# Mutations in a nanobody directed at a VapC family toxin

The target was a bacterial type II toxin-antitoxin system VapC family toxin.

Target sequence: MRYLLDTHTLLWWIDGQPLSEEANKVLEDFGNDVLVSVVSRWEISIKESKGRLQPPSDLPELIADSGFDVLPVRWAHARRISELPPHHLDPFDRMLVAQAMEESCVILSRDPHLGAYDVDVVRA

Starting nanobody, numbered sequentially rather than by an antibody scheme: QLQLVESGGGLVQAGGSLRLSCTASGSVSLWGWFRQGPGKEREFVAYILINLDRTYYADSVKGRFTISRDNAKNTLYLQMNSLKSEDTAVYYCAASLSLVEGFDVWGKGTRVTVSS

Structure prediction before any mutation:
């Protein structure tokens, strides 16, 4: 199965915070393709510039060591945003949903608003 | 209710050394140091990501400063060597229960003055 982490789930995993039993099983199974969007790096950078977050400087290595791959933004992802229902105002979540649809990913998240979209969500 | 208490600040000659301490009243996930120099914005110095036991440093202090902790005393240290005048600042201990929240608990700060 292919999975896409939202930004909070990535940070909780990196931080060693407890996740749901189901999320831990997904993330620990090397048979799963686990993706981290470059949009999450962008969101982290915005919070960092505002002094809201101090990301580890070795974040790319931590992602790679976890067996996760980075998902870049493609033209098709950006175009799909115009087709999404207006359930959110958060552009980061809308891009993650668009990417999950285009890449056929299940999203790992605790955000209940993602249930409004036609995507599968595993609670993190 | 998490409280952080810094100590160890003072006056030191350039090229000298100083060790700061910070005692926490409870458990933390992120624990580190920030500083604010005269007329400057507060800046990151160093932190430990506790659960991974990994340390991170600002480029300006790499090789000169060392962050460490003593679990038995629930105390964080910042060993500052090869001090420069630009290290003059109020140093703040900061902590959080989660990386996603950023540093949200702050100490009162301890002043470090480096004389040339």
């Amino acid at each position: 199965m292919r999975y896409l982490l939202d930004t909070h789930t990535l940070l909780w995993w990196i931080d060693g915070q407890p996740l749901s039993e189901e999320a831990n099983k997904v993330l620990e199974d090397f048979g799963n393709d686990v993706l981290v969007s470059v949009v999450s790096r962008w969101e982290i950078s915005i919070k960092e510039s505002k002094g809201r977050l101090q990301p580890p400087s070795d974040l790319p290595e931590l992602i790679a060591d976890s067996g996760f791959d980075v998902l870049p933004v493609r033209w098709a992802h950006a175009r799909r945003i115009s087709e999404l229902p207006p359930h959110h105002l958060d552009p980061f979540d809308r891009m993650l949903v668009a990417q999950a649809m285009e890449e056929s990913c299940v999203i790992l998240s605790r955000d209940p608003h993602l249930g409004a979209y036609d995507v599968d969500v595993v609670r993190a | 209710q998490l409280q952080l208490v810094e100590s160890g600040g003072g006056l030191v000659q350039a090229g000298g050394s100083l060790r700061l301490s910070c005692t926490a009243s409870g458990s933390v996930s992120l624990w580190g140091w920030f500083r604010q120099g005269p007329g400057k914005e507060r800046e990151f110095v160093a932190y430990i990501l506790i659960n991974l036991d990994r340390t991170y440093y600002a480029d300006s202090v790499k090789g000169r400063f060392t962050i460490s902790r003593d679990n038995a005393k629930n105390t964080l240290y910042l060993q500052m060597n090869s001090l420069k005048s630009e290290d003059t600042a109020v140093y703040y201990c900061a902590a959080s229960l989660s990386l996603v929240e950023g540093f949200d608990v702050w100490g009162k700060g301890t002043r470090v003055t480096v004389s040339s």

All structures were computed, and every effect on binding is a prediction, not a measurement.

## L30K/L49I/V100I

The first candidate changed binder L30, which grazed target D15; L49, which rested against D15; and V100, which met the target's helical residues H8, L11 and W12. The mutations were predicted to destabilize the complex severely. The binder could not be placed reliably, so no contacts explained the loss, and the starting design remained the parent sequence.

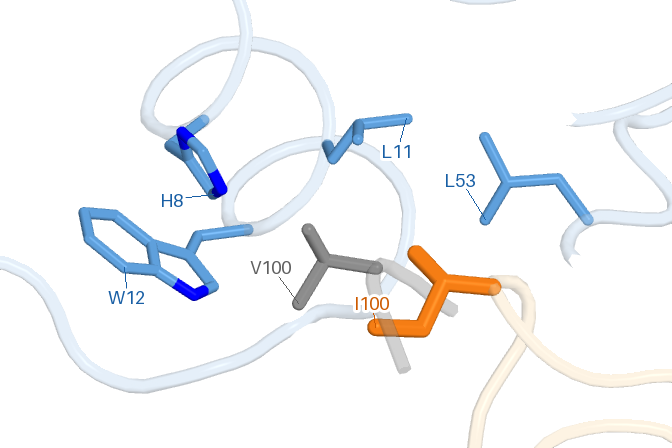
V100I beside target H8, L11, W12 and L53, with the old side chain gray, the new one orange and target residues blue. The close-ups each come from a single predicted structure, whose polar contacts are dashed; some don't hold up in repeat predictions, and the text doesn't count them.

## V100A

Binder V100, lying against target H8, L11 and W12, was shortened to alanine. This was predicted to boost binding, and the mutation was carried forward. A100 retained the same partners, while binder S98 gained contact with target Q17 and binder L99 lost target L53. A methyl group may fit this helical surface more comfortably than a branched side chain.

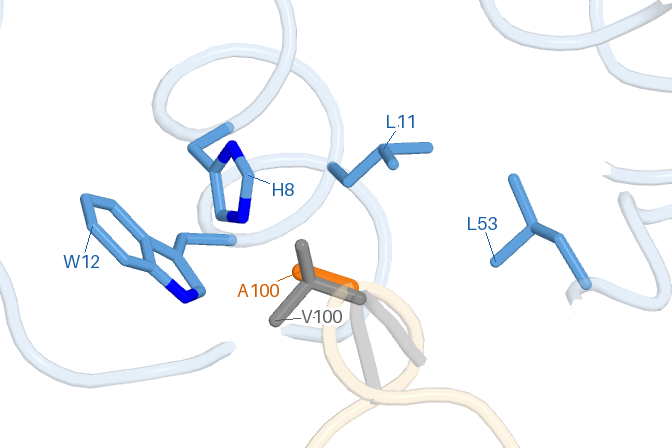
V100A with target H8, L11, W12 and L53.

## Y47H

Histidine replaced binder Y47, which leaned on target Q54 and hydrogen-bonded to the backbone of Q54 and P55. The predicted effect was strongly negative. H47 still touched Q54 but formed neither bond, probably because its shorter side chain could not match the reach of the tyrosine hydroxyl.

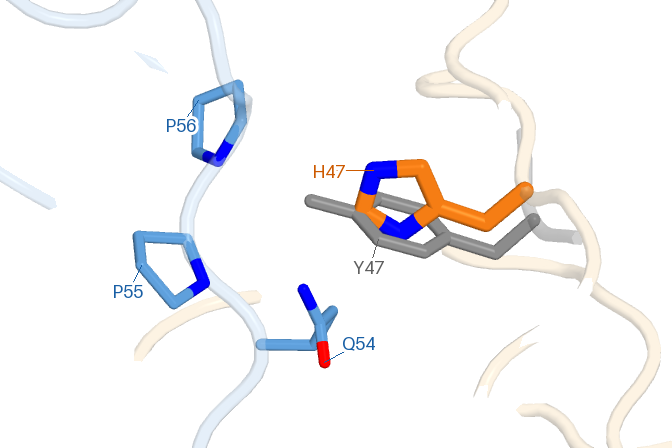
Y47H beside target Q54, P55 and P56.

## L52V/D53G/L97P

In the parent sequence, L52 contacted target D15, D53 had no persistent partner, and the L97 backbone hydrogen-bonded to target Q17. Their replacement was predicted to stabilize the complex, and all three mutations were kept.

V52 only skimmed target I14, D15 and G16, G53 stayed free, and P97 preserved the backbone bond. Binder R54 exchanged its salt bridge with target D58 for a hydrogen bond to the target I14 backbone. Glycine may have eased a turn while proline stiffened another loop, but their contributions were not separated.

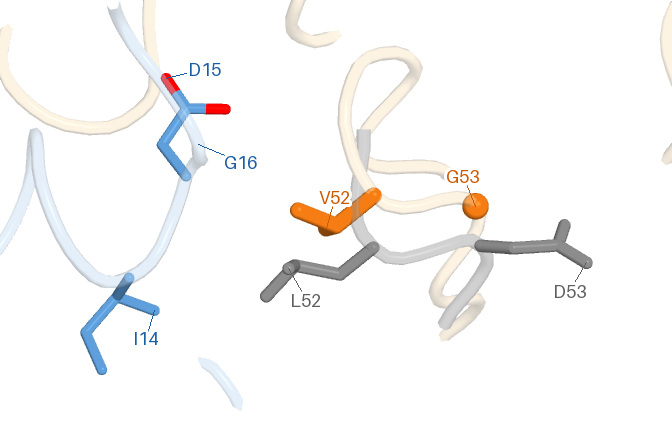
L52V and D53G near target I14, D15 and G16.

## S96G/F103Y

This candidate altered binder S96, which lacked a lasting target contact, and F103, which brushed target R52 and Q54. The predicted effect was positive, and the candidate became the parent sequence.

G96 likewise had no regular partner, and Y103 only grazed Q54. Elsewhere, binder L49 and V52 settled against target D15, binder S29 lost its hydrogen bond to D15, and binder L99 traded packing against target L11 and D15 for L53. The benefit was plausibly indirect, through a reseated loop, and could not be assigned to either mutation.

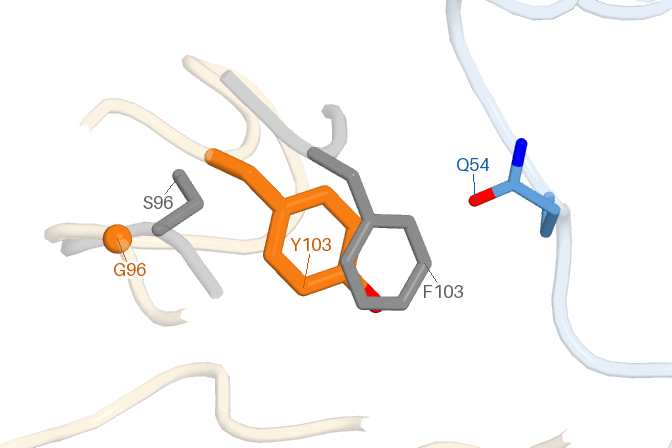
F103Y and S96G with target Q54.

## S29R/N51I/Y56V

Binder S29 hydrogen-bonded to target Q17, and N51 to the target G16 backbone. Binder Y56 lay across target P56 and D58 and hydrogen-bonded to D58. Mutating them together was predicted to diminish binding sharply.

R29 kept its bond, but I51 merely touched G16 and Q17, and V56 reached only P56. Binder R54 gained contact with that proline as binder L99 lost it. The aliphatic replacements cannot form side-chain hydrogen bonds, which likely contributed.

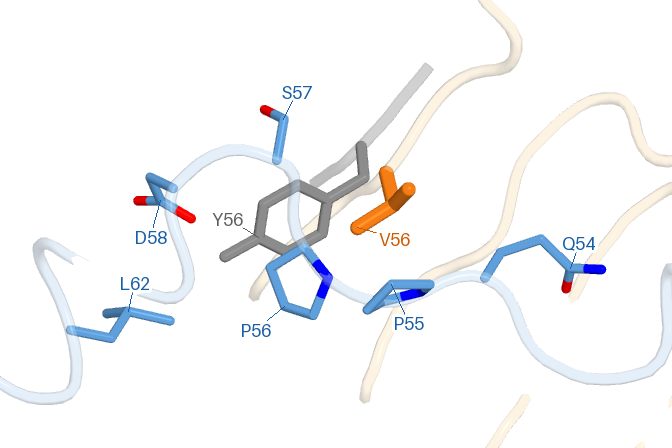
Y56V among target Q54 to D58 and L62.

## Y47T/N51H/Y56N

These mutations replaced binder Y47, N51 and Y56, hydrogen-bonded respectively to the target's Q54 backbone, G16 backbone and D58. They were predicted to destabilize the complex greatly.

T47 had no sustained contact, H51 touched G16 without bonding, and N56 bonded to the target P55 backbone instead. Binder L99 shifted from target P56 toward L11 and D15. Removing both aromatic rings probably left the target loop around P56 poorly supported.

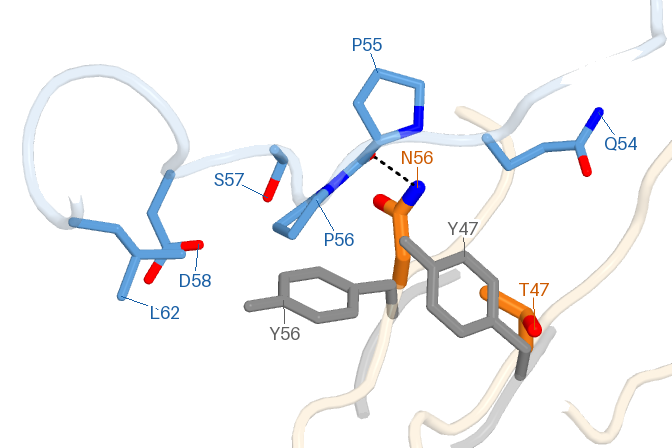
Y56N and Y47T facing target Q54 to D58 and L62.

## N51T/Y56N

Here binder N51, bonded to the target G16 backbone, and Y56, the partner of target P56 and D58, changed while binder Y47 stayed. The predicted effect was strongly negative. T51 touched G16 without the bond, and N56 again bonded to the target P55 backbone. That new bond apparently could not compensate, even with Y47 present.

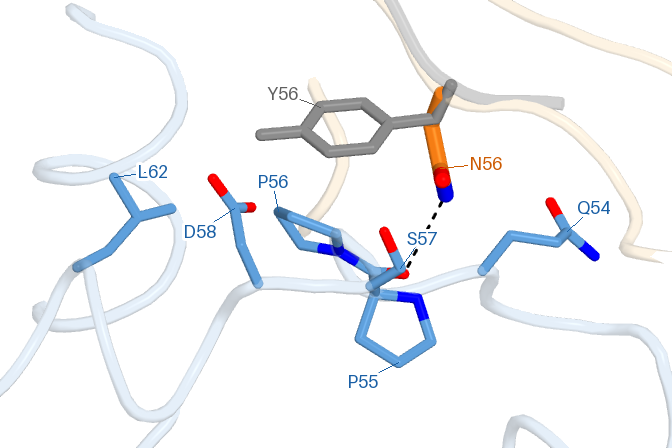
Y56N near target Q54 to D58 and L62.

## P97L/E101D/Y103F

Binder P97 bonded through its backbone to target Q17, while E101 and Y103 made glancing contact with target W12 and Q54, respectively. The candidate was predicted to diminish binding.

L97 kept the bond, D101 grazed target R52, F103 still brushed Q54, and binder L99 regained packing against target L11 and D15. These contacts did not explain the decline, although two of the mutations reversed parts of earlier improvements.

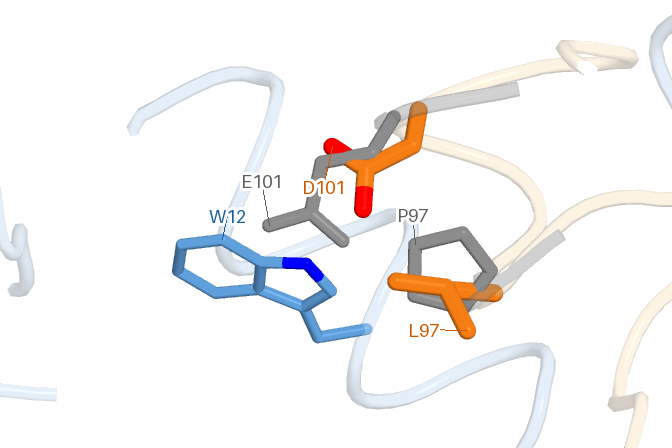
P97L and E101D with target W12.

## L49V/V52P/L99H

All three binder positions engaged target D15: L49 and V52 by packing, and L99 through a backbone hydrogen bond. L99 also rested on target L53 and P56. The mutations were predicted to destabilize the complex severely, and no dependable binding arrangement emerged. A polar histidine might suit that nonpolar patch poorly, but the cause remained unresolved.

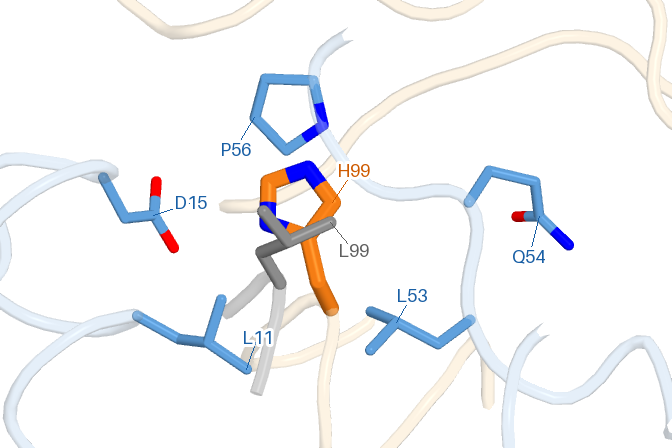
L99H, overlaid on the parent's pose, with target L11, D15, L53, Q54 and P56.

## V52L/P97T/Y103Q

Before mutation, binder V52 sat against target D15, the P97 backbone bonded to target Q17, and Y103 skimmed target Q54. The predicted effect was large and negative.

The binder shifted, with L52 now meeting target W13 and L62, T97 keeping the bond and Q103 grazing target R52. Binder R54 gained a salt bridge to target D65, but binder F44, L49 and L99 lost target Q54, D15 and L53, respectively. The new arrangement seemingly did not repay those losses.

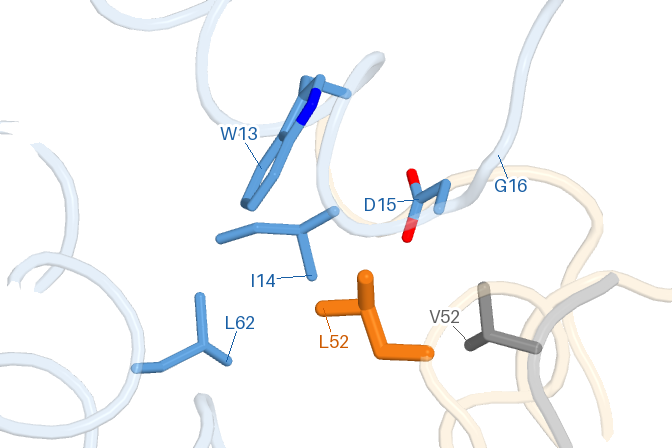
V52L beside target W13 to G16 and L62.

## Y56T

This candidate changed only binder Y56, which covered target P56 and D58 and hydrogen-bonded to the latter. Threonine was predicted to diminish binding greatly. T56 made only faint contact with target P55, P56 and S57, and binder R54 replaced L99 against P56. A hydroxyl alone was apparently insufficient without the ring, which supplied both a broad face for the proline and the reach to D58.

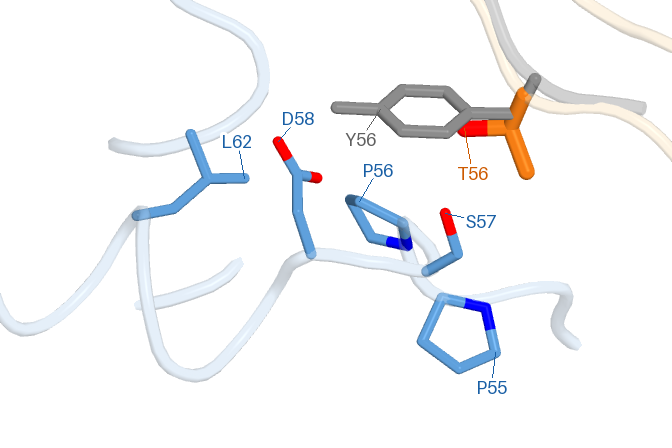
Y56T facing target P55 to D58 and L62.

## L49V

Binder L49, in contact with target D15, was trimmed to valine. The change was predicted to destabilize the complex substantially. V49 still touched D15, but packing was lost between binder Y56 and target D58, and between binder L99 and target P56. The longer leucine may have helped to position these other interface residues.

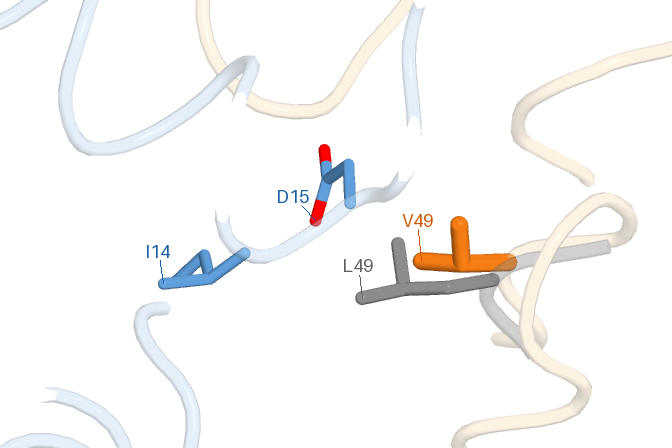
L49V next to target I14 and D15.

## Y47F/P97L/S98G

Binder Y47 touched target Q54 and bonded to its backbone, while P97 and S98 engaged target Q17 through a backbone bond and packing, respectively. The predicted effect of replacing them was negative.

F47 retained contact but, lacking a hydroxyl, lost the bond. L97 kept its bond, and G98 only brushed target D15 and Q17. Binder S29 and N51 also lost their hydrogen bonds. The penalty was milder than with Y47H, perhaps because the six-membered ring survived, although the backgrounds differed.

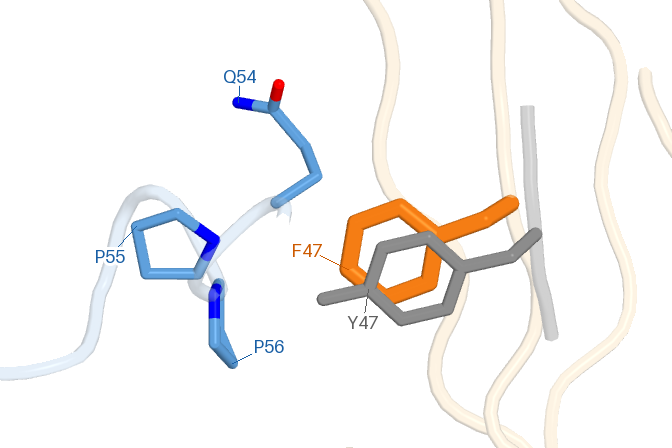
Y47F with target Q54, P55 and P56.

## Y56H/P97Y/S98I

This candidate replaced binder Y56, which held target P56 and D58, along with P97 and S98, both partners of target Q17. It was predicted to diminish binding sharply. Its position on the target was too uncertain to interpret, though losing Y56 could have sufficed, given the Y56T result.

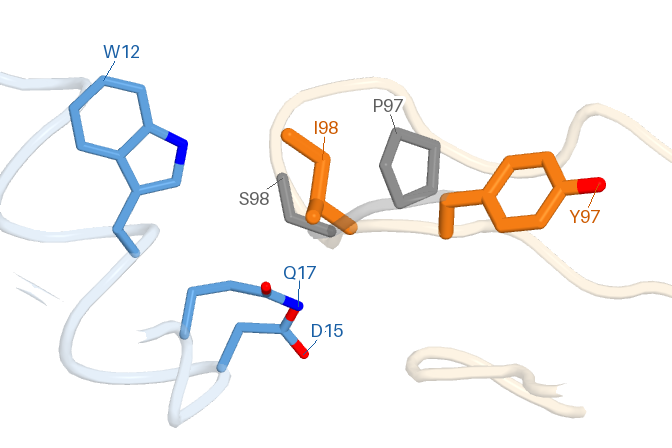
S98I and P97Y near target W12, D15 and Q17.

## V52T/R54W/Y56I

Binder V52 contacted target D15, binder R54 touched target L62 and bonded to the I14 backbone, and binder Y56 engaged target P56 and D58. The predicted effect of these mutations was strongly negative.

T52 only skimmed target I14 to G16. W54 lay against P56 and D58, I56 touched only P56, and binder L99 lost that proline. Added hydrophobic bulk apparently could not replace the hydrogen bonds to I14 and D58.

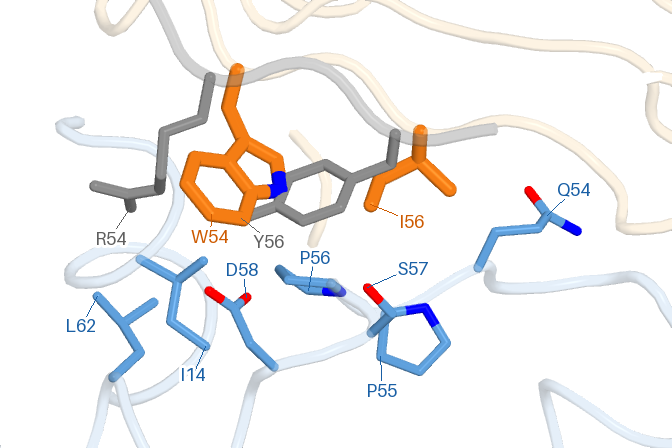
Y56I and R54W with target I14, Q54 to D58 and L62.

## The design carrying L52V/D53G/S96G/L97P/V100A/F103Y

The best candidate overall was the one completed by S96G/F103Y. Its accumulated mutations were predicted to boost binding greatly over the starting design, and its interface was modeled with confidence.

Final sequence: QLQLVESGGGLVQAGGSLRLSCTASGSVSLWGWFRQGPGKEREFVAYILINVGRTYYADSVKGRFTISRDNAKNTLYLQMNSLKSEDTAVYYCAAGPSLAEGYDVWGKGTRVTVSS

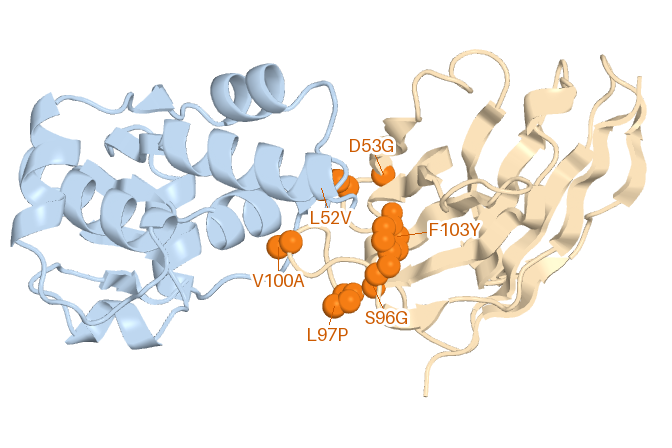
The final complex, with the target pale blue, the binder pale orange and side chains that differ from the start as orange spheres.

The predictions favor a binder that holds both the target's Q54 to D58 loop and the helix end around D15. The loop is best served by tyrosines at binder positions 47 and 56, which combine ring packing with hydrogen bonds, and is also met by binder F34, F44 and L99. Near target I14 to Q17, the favored binder has leucine at 49, valine at 52, hydrogen-bonding side chains at S29, N51 and R54, and backbone bonds from 97 and 99. Against target H8, L11 and W12, alanine is preferred to valine at binder position 100.

Single mutations support the choices at 47, 49, 56 and 100, whereas V52, G53, G96, P97 and Y103 were favored only in combination. The predictions argue most clearly against replacing Y47 or Y56 with smaller side chains and against shortening L49, even when the new residue still touches the target.